Polar side chains are already well served by water, so a binder that covers them must offer good hydrogen bonds or opposite charges in return. That is the problem posed by this site on a Rho termination factor-like N-terminal domain-containing protein, where strands and loops present acidic, basic and amide groups alongside aromatic rings.

Target sequence: MTYKVIKYFTDLQDNEYAYNVGDPFPREGLTVSKERLTELSTDNNRQNKPLIERVEEQTNYSDMKASELKELAKERDIEGFSHMKKSELIDALEGAE

Starting antibody Fv: VH: EVQLQESGPSLVKPSQTLSLTCSVTGDSITRRIWNWIRKFPGNKLEYMGYIDHDGYTLYNPSLESRISITRDTSKNQYYLQLNSVTTEDTATYFCARNDRDVPMAYWGQGTTLTVSS VL: QAVVTQESALTTSPGETVTLTCRSSTGAVTTSNFANWVQEKPDHLFTGLIGGTSSRAPGVPARFSGSLIGDKAALTITGAQTEDEAIYFCALQYNGLRVFGGGTKLTVL

The two are predicted to dock like this:
């Protein structure tokens, strides 16, 4: 689960580290609590506005093997997955999302 | 390239208010953290406080009753005010900007202020 | 208030490795003290070197490194140069408040 910075801020809890818009949050090497994530992603913070937002992860199905895609399709109850080619599996998985 | 320049009076009488300006070029004070530090005779440094990109301030507790840090974003300047000075406030005063993860990375040249009657 | 202690003076030679230390009166220095190192050269020329224990500021030579050694923060200069002759201050954070040490005068002969 990842977040990105949507407004410039300095993290007073992390040595005044400066985040630019578009940076990943947290910075590499930092672990933060769920409460901190909520504080920064809602207006319940010192700046009274969301500073980070959750990044919707995009699954890159084309990088997966056909066997992996079939296991994922099975997990998602996609009908006929066992007979599908890789391209058909990708199309079905993208459509089911 | 960021440059910071301190300015203000070189002499203040006891019980008066010290007021200094930090003029910033090459960067905007609406980003990052902007510090004040002083160096006493005898080469001792004291961190005084900062103002951040949003105007939030943090002060050394030993100064909290007397210190105020403010800014004027239209002039790209930030200010130090220290009330009720004594001779113990005689020092060279510096403004400094943080870098991303290194506080006080860039400093001005300093301005010496003497408190004397 | 916490007291931060540094060696008052150290002497080294060009090419040598030298380590400056930064001790806290409150106990062992940890990463939560965010050790910060600044360099002062003649005529009040201050430059920040290291923040967050070990992060180098842009343009700072790689021969400068920050770390924790034992109970102290440390600034190590690997292969000291004559231009490294300066006064080095550390600062440690305590609940967001920065406290400077007394500075180490480094002589490079």
């Amino acid at each position: 689960m990842t977040y990105k910075v949507i407004k410039y801020f300095t993290d007073l809890q992390d040595n005044e580290y400066a985040y630019n818009v578009g940076d990943p949050f947290p910075r590499e090497g930092l672990t933060v609590s769920k409460e901190r994530l909520t504080e920064l992603s809602t207006d319940n913070n010192r700046q009274n506005k969301p500073l980070i937002e959750r990044v919707e992860e995009q699954t890159n199905y084309s990088d997966m093997k056909a066997s992996e895609l079939k296991e994922l399709a099975k997990e998602r109850d996609i009908e006929g997955f066992s007979h599908m080619k890789k391209s058909e599996l990708i199309d079905a998985l993208e459509g089911a999302e | 390239e960021v440059q910071l320049q301190e300015s203000g009076p070189s002499l203040v009488k006891p019980s008066q208010t010290l007021s200094l300006t930090c003029s910033v070029t090459g960067d905007s004070i609406t980003r990052r953290i902007w510090n004040w530090i002083r160096k006493f005779p005898g080469n001792k440094l004291e961190y005084m406080g900062y103002i951040d990109h949003d105007g939030y301030t943090l002060y050394n507790p030993s100064l909290e009753s007397r210190i105020s840090i403010t800014r004027d974003t239209s002039k790209n300047q930030y200010y130090l005010q220290l009330n009720s000075v004594t001779t113990e406030d005689t020092a060279t005063y510096f403004c400094a900007r943080n870098d991303r993860d290194v506080p006080m990375a860039y400093w001005g040249q300093g301005t010496t202020l003497t408190v004397s009657s | 208030q916490a007291v931060v202690t540094q060696e008052s003076a150290l002497t080294t030679s060009p090419g040598e490795t030298v380590t400056l230390t930064c001790r806290s009166s409150t106990g062992a220095v940890t990463t939560s003290n965010f050790a910060n190192w600044v360099q002062e050269k003649p005529d009040h020329l201050f430059t920040g070197l290291i923040g967050g224990t070990s992060s180098r500021a842009p343009g700072v030579p790689a021969r400068f490194s920050g770390s924790l050694i034992g109970d102290k923060a440390a600034l190590t200069i690997t292969g000291a140069q004559t231009e490294d002759e300066a006064i080095y201050f550390c600062a440690l954070q305590y609940n967001g408040l920065r406290v400077f040490g007394g500075g180490t005068k480094l002589t490079v002969l």

All structures and effects on binding described here come from computation, not experiment. Numbering is sequential along each chain, rather than by an antibody scheme. Binder residues are marked heavy or light, and unmarked residues belong to the target. Each design is made from and compared with the baseline, the best design so far.

## Design 1

Should we worry that heavy I33V/D52Q/H53Y might wreck binding? No, predicted binding improves greatly, and this becomes the baseline.

In CDR-H2, heavy Tyr53 lies against Tyr8, Phe9 and Thr10 and hydrogen-bonds to Gln47, as the histidine did, but also reaches Arg46. Heavy Gln52 gives up the aspartate's salt bridge to Arg46 and hydrogen-bonds to Thr10. Heavy Asp54 takes over that bridge, releasing Gln47. In CDR-H1, the smaller heavy Val33 leaves Thr10 but still touches Glu16, whose hydrogen bond from heavy Asn98 is replaced by one from heavy Tyr50.

The larger ring and rearranged polar network plausibly fit better, though no single edit can take the credit.

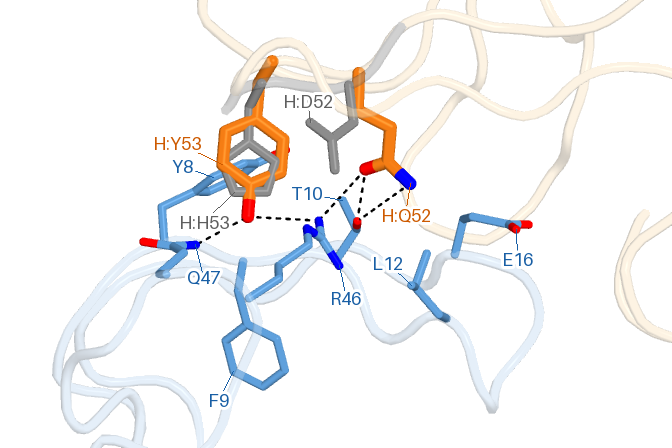
Heavy H53Y/D52Q near Tyr8, Phe9, Thr10, Glu16, Arg46 and Gln47, with old side chains gray, new ones orange and target residues blue. Each close-up shows one of several predicted models, with close polar atoms joined by dashes; the text goes by what most predictions agree on, which may be fewer bonds.

## Design 2

Does heavy R31W with light Q93R hurt binding? No, the pair is predicted to help, and both edits join the baseline.

Heavy Arg31 in CDR-H1 only grazed Tyr8, whereas tryptophan rests its broad ring against it. In CDR-L3, light Arg93 keeps the glutamine's hydrogen bond to Asn15, packs against that residue and adds a salt bridge to Glu16. Either the aromatic contact or the new charge pair could explain the gain.

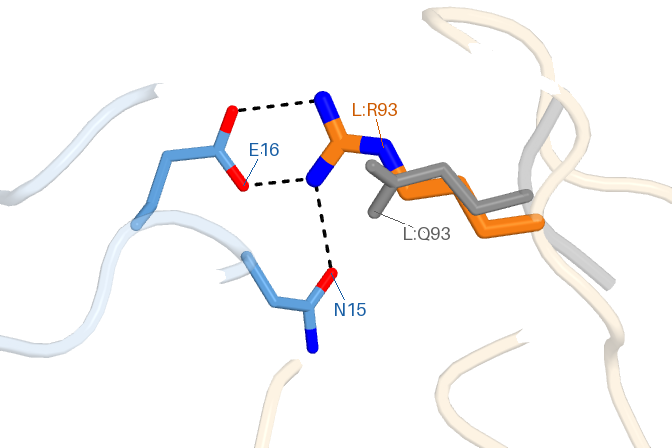
Light Q93R beside Asn15 and Glu16.

## Design 3

How does predicted affinity change with heavy Y50R/R100H? It falls steeply, and the baseline stands.

The model cannot place this design with confidence, so only the old contacts offer clues. Heavy Tyr50 in CDR-H2 packed against Glu16 and hydrogen-bonded to it. Heavy Arg100 in CDR-H3 lay along Tyr17, paired its backbone with that of Ala18 and formed a salt bridge to Asp23. Histidine is shorter and mostly neutral, so it probably cannot keep that bridge. Arginine at heavy 50 might seem to suit Glu16, but it could crowd light Arg93 and light Arg98, which already engage that acid.

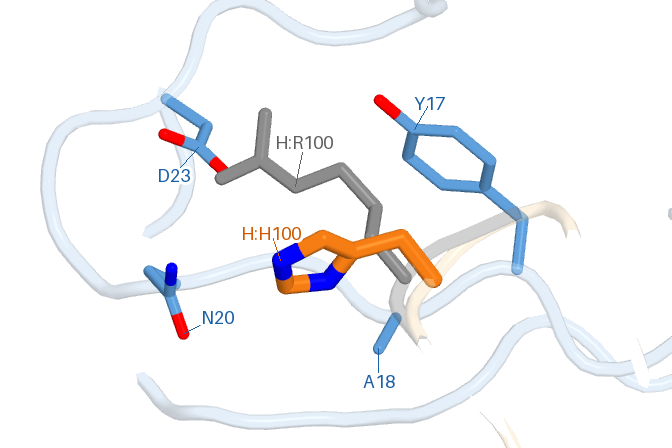
Heavy R100H overlaid on the baseline pose, with Tyr17, Ala18, Asn20 and Asp23.

## Design 4

How does heavy Y50F with light F34Y/G96R alter the interaction? The predicted interaction is essentially unaltered, so the edits are not kept.

One hydroxyl leaves and another arrives. Heavy Phe50 still packs against Glu16 but cannot hydrogen-bond to it. Light Tyr34 in CDR-L1 keeps the phenylalanine's packing on Asp14 and Asn15 and adds a hydrogen bond to Asp14. Heavy Tyr53 also gains one to the Thr10 backbone. Light position 96 in CDR-L3 makes no lasting target contact as either residue. The gains and losses may simply cancel.

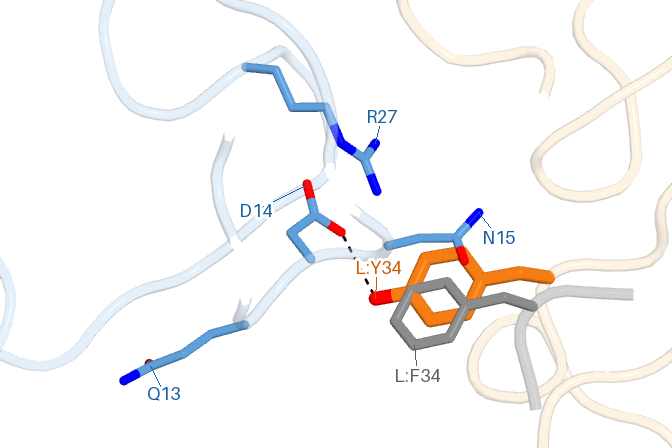
Light F34Y with Gln13, Asp14, Asn15 and Arg27.

## Design 5

Does heavy Y50V/Y53W affect how the antibody binds? It seems to: predicted binding weakens sharply, and the baseline is unchanged.

Heavy Val50 scarcely reaches Glu16, losing the tyrosine's hydrogen bond and most of its packing. Heavy Trp53 still covers Tyr8, Phe9 and Thr10 and hydrogen-bonds to Thr10, but it only packs against Gln47, where tyrosine made a hydrogen bond. Elsewhere, heavy Val33 gains packing on Thr10 and Glu16, and heavy Gln52 bonds to Glu16, while light Arg93 loses its salt bridge. The new contacts apparently do not repay the disturbance around Glu16, although the bulkier tryptophan may share the blame.

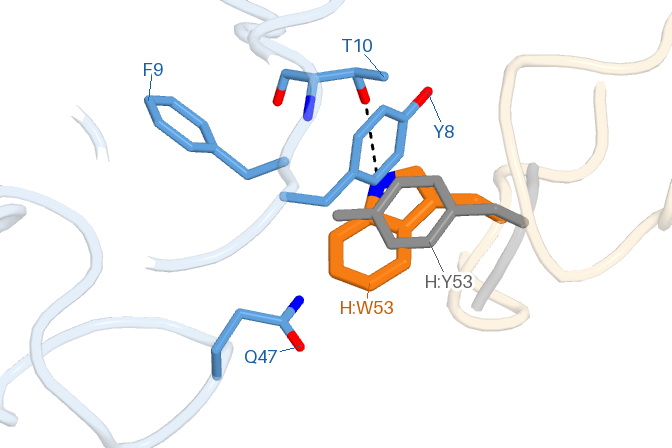
Heavy Y53W against Tyr8, Phe9, Thr10 and Gln47.

## Design 6

Does heavy W31L/Y53S/D54A improve complementarity? No, predicted binding is much worse, and the edits are dropped.

No reliable pose emerges. Leucine replaces the ring that lay against Tyr8, serine is probably too short to span Tyr8 through Thr10 and reach Gln47, and alanine has no charge to offer Arg46. These edits together strip both packing surface and a salt bridge from one side of the interface.

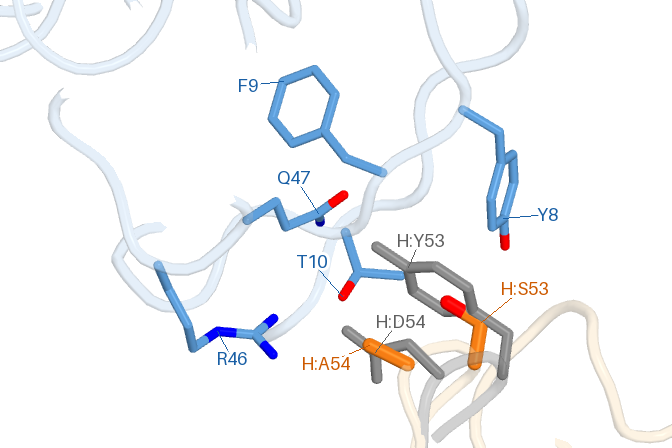
Heavy Y53S/D54A overlaid on the baseline pose, with Tyr8, Phe9, Thr10, Arg46 and Gln47.

## Design 7

Is there reason to fear that light F34V/R98K damages binding? Yes, binding is predicted to worsen, so the baseline stays.

Light Val34 retains contact with Asn15 but loses the phenylalanine's contact with Asp14. Light Arg98 in CDR-L3 hydrogen-bonded to Asn15 and formed a salt bridge to Glu16, while lysine merely brushes both. Positive charge alone seems insufficient to hold those contacts, probably because arginine's longer, forked side chain can serve two partners at once.

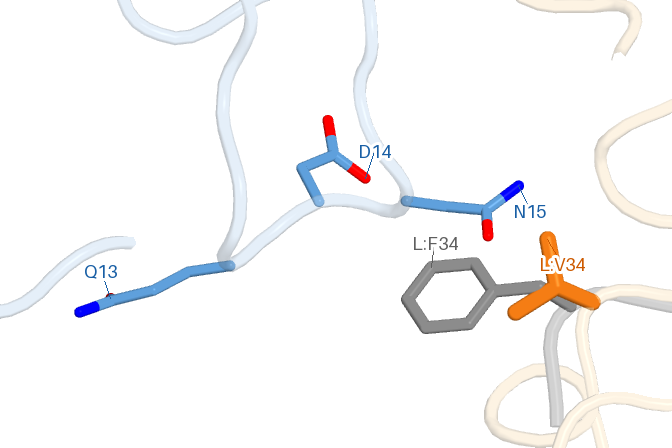
Light F34V near Gln13, Asp14 and Asn15.

## Design 8

Does heavy W31P/Y53V with light R93L hurt binding? Yes, the predicted loss is large, and none of the edits is kept.

The binding geometry becomes uncertain. Proline and valine replace the two rings that met Tyr8, and proline may also distort CDR-H1. Light Leu93 can provide neither the hydrogen bond to Asn15 nor the salt bridge to Glu16. Small or purely nonpolar side chains appear to be poor substitutes across this mixed surface.

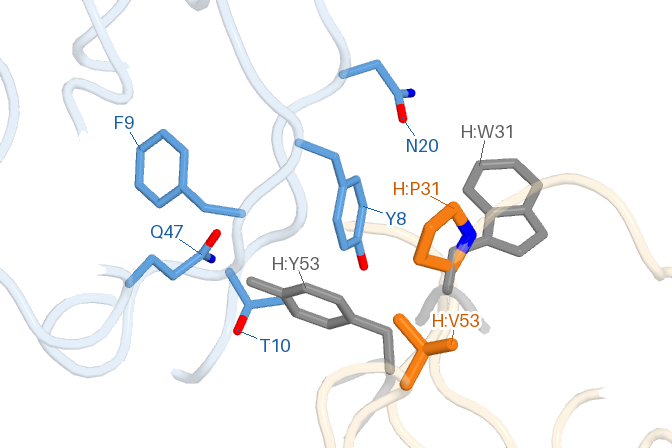
Heavy Y53V/W31P with Tyr8, Phe9, Thr10, Asn20 and Gln47.

## Design 9

What happens to predicted affinity with heavy Y50R/D54T/R100L and light G52L? It drops a long way, leaving the baseline in place.

The model finds no trustworthy arrangement. Heavy Thr54 and heavy Leu100 lack the charges that paired with Arg46 and Asp23, and heavy Arg50 again removes the ring beside Glu16. Light Gly52 in CDR-L2 just skimmed Asn15, so leucine there might not fit. The two missing salt bridges are a plausible cause, but the four effects cannot be separated.

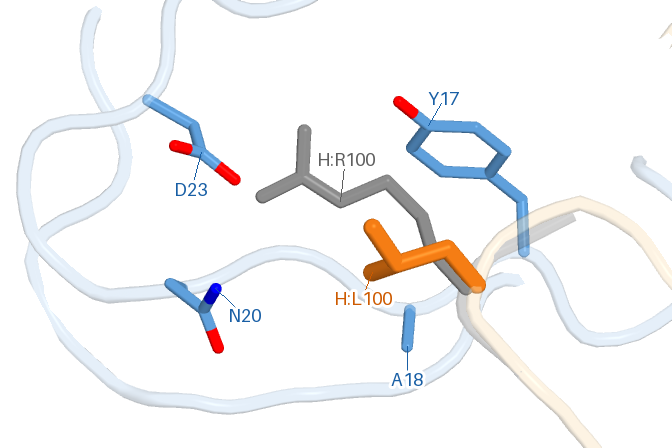
Heavy R100L overlaid on the baseline pose, with Tyr17, Ala18, Asn20 and Asp23.

## Design 10

What do heavy Y53L/Y56F/R100H do to the interaction? The predicted interaction is greatly diminished, and the baseline holds.

Without a dependable pose, the explanation rests on what is removed. Heavy Leu53 lacks the flat face that met Tyr8, Phe9 and Thr10 and the hydroxyl for Gln47. Heavy His100 again puts the Asp23 bridge at risk. Heavy Tyr56 in CDR-H2 packed against Leu12 and Arg46, which phenylalanine could in principle still do, making it the least likely culprit.

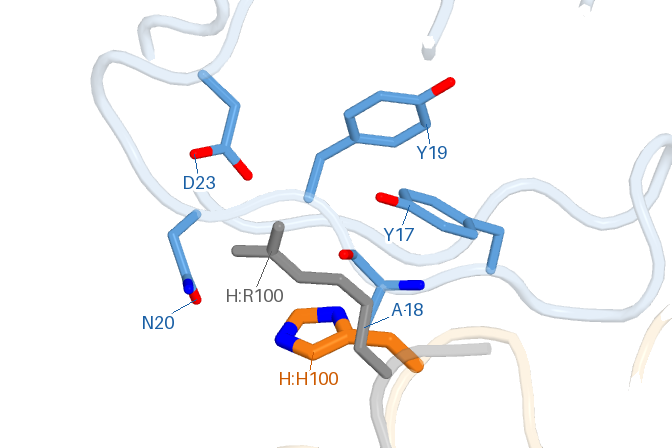
Heavy R100H overlaid on the baseline pose, with Tyr17, Ala18, Tyr19, Asn20 and Asp23.

## Design 11

Does heavy R32H/Y50F with light F34Y/L97V affect binding? It seems to: predicted binding improves, and all four edits enter the baseline.

As in design 4, heavy Phe50 keeps its packing on Glu16 without the hydrogen bond, light Tyr34 gains a bond to Asp14, and heavy Tyr53 gains one to the Thr10 backbone. Heavy Val33 also packs against Glu16. In CDR-H1, heavy His32 preserves the arginine's backbone hydrogen bond to Tyr8, while light position 97 in CDR-L3 has no stable target contact before or after.

The difference from design 4 lies in heavy R32H, light L97V or the absence of light G96R. The contacts do not reveal which matters.

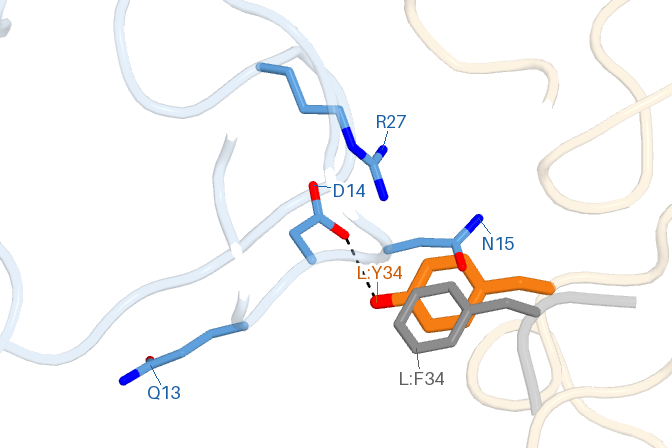
Light F34Y among Gln13, Asp14, Asn15 and Arg27.

## Design 12

Does heavy W31S/D54A with light Y34H give a better fit? No, binding is predicted to be far worse, and the edits are discarded.

The complex cannot be modelled confidently. Heavy Ser31 offers Tyr8 little surface, and heavy Ala54 forfeits the salt bridge to Arg46. Light His34 remains aromatic and polar, but may be too short to reach Asp14 as tyrosine did. Heavy Tyr53 is still present, so it evidently cannot compensate for these changes.

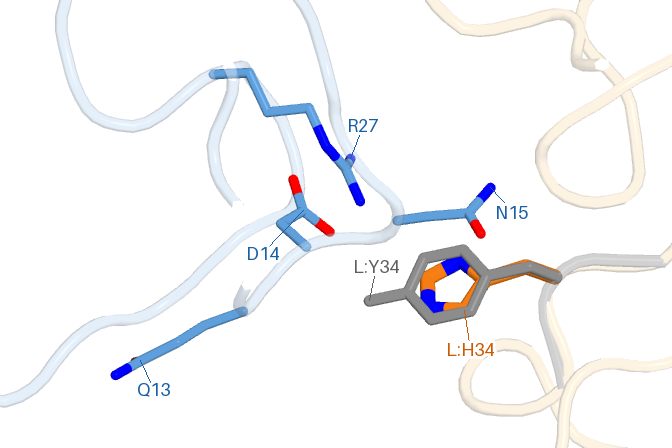
Light Y34H overlaid on the baseline pose, with Gln13, Asp14, Asn15 and Arg27.

## Design 13

Should light Y34L/R93G/R98G worry us? Yes, predicted binding deteriorates badly, so the baseline remains.

No convincing pose is found. Light Leu34 cannot hydrogen-bond to Asp14, and the glycines remove both arginines that engaged Asn15 and Glu16, perhaps loosening CDR-L3 too. With the heavy chain untouched, this suggests that the light chain's hold on these three residues is a substantial part of the interface.

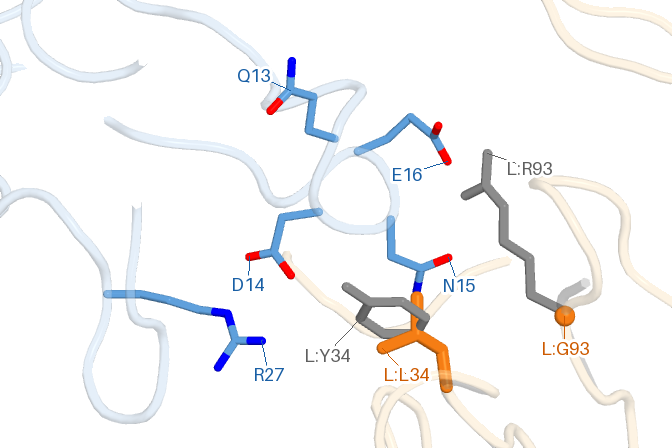
Light Y34L/R93G overlaid on the baseline pose, with Gln13, Asp14, Asn15, Glu16 and Arg27.

## Design 14

Does heavy V33I/F50Y/R100V hurt binding? Yes, the prediction is much poorer, and the edits are set aside.

The pose is again unresolved. Heavy Ile33 and heavy Tyr50 restore starting residues beside Glu16, both compatible with binding in the starting model. Suspicion therefore falls mainly on heavy Val100. Short and uncharged, it cannot reproduce the arginine's salt bridge to Asp23 and is unlikely to match its packing and hydrogen bonding with Tyr17.

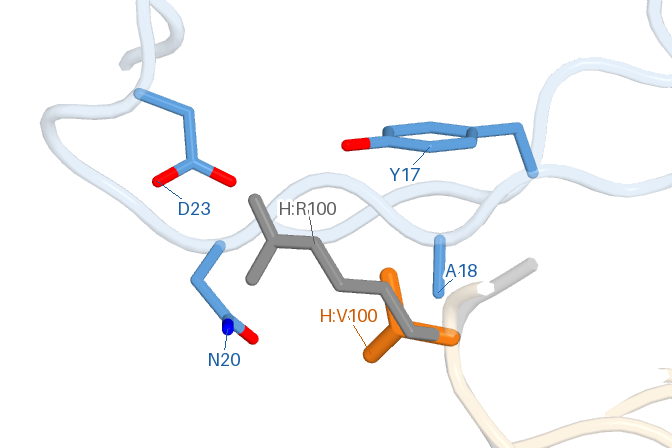
Heavy R100V overlaid on the baseline pose, with Tyr17, Ala18, Asn20 and Asp23.

## Design 15

How does predicted affinity respond to heavy Y53P/D54P/Y56T? It falls markedly, and the baseline is retained.

The model gives no secure placement. The edits remove CDR-H2's ring against Tyr8, Phe9 and Thr10, its hydrogen bond to Gln47, its charge facing Arg46 and its ring against Leu12 and Arg46. Consecutive prolines probably reshape the loop as well.

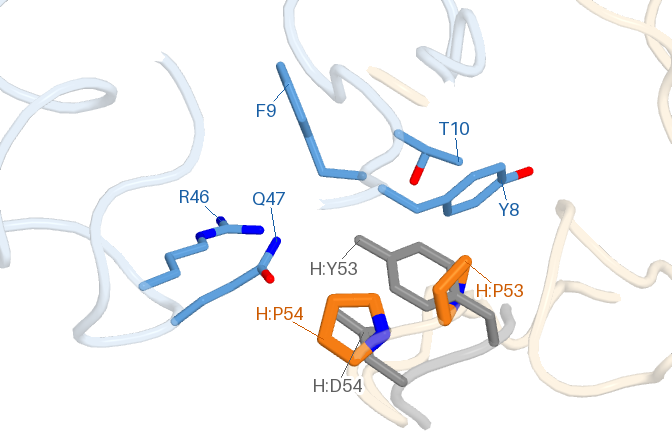
Heavy Y53P/D54P with Tyr8, Phe9, Thr10, Arg46 and Gln47.

## What this target wants

Design 11 is the best overall, with a confidently modelled interface and far better predicted binding than the start. It carries heavy R31W/R32H/I33V/Y50F/D52Q/H53Y and light F34Y/Q93R/L97V.

Final sequence: VH: EVQLQESGPSLVKPSQTLSLTCSVTGDSITWHVWNWIRKFPGNKLEYMGFIQYDGYTLYNPSLESRISITRDTSKNQYYLQLNSVTTEDTATYFCARNDRDVPMAYWGQGTTLTVSS VL: QAVVTQESALTTSPGETVTLTCRSSTGAVTTSNYANWVQEKPDHLFTGLIGGTSSRAPGVPARFSGSLIGDKAALTITGAQTEDEAIYFCALRYNGVRVFGGGTKLTVL

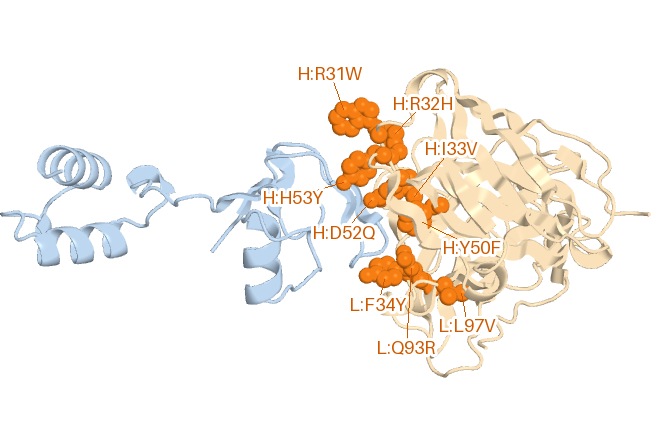
The whole final complex, with the target pale blue, the binder pale orange and side chains that differ from the start as orange spheres.

Because edits always come in groups, the preferences at individual positions are inferences. Along Tyr8, Phe9 and Thr10, the predictions favor tryptophan at heavy 31, glutamine at heavy 52 and tyrosine at heavy 53, whose hydroxyl suits nearby Gln47. Arg46 is well matched by heavy Asp54, with heavy Tyr56 covering it and Leu12.

Around Asp14, Asn15 and Glu16, the predictions favor arginines at light 93 and 98, tyrosine or phenylalanine at light 34 and heavy 50, and a compact valine at heavy 33. At Tyr17, Ala18 and Asp23 they favor heavy Arg100, since every design that replaces it fares far worse.

The changes to avoid, by these predictions, are swapping the contact rings for small or aliphatic side chains, removing the charged partners of Glu16, Asp23 and Arg46, and putting prolines into the contact loops. Nor should lysine be assumed to stand in for arginine, or tryptophan for tyrosine.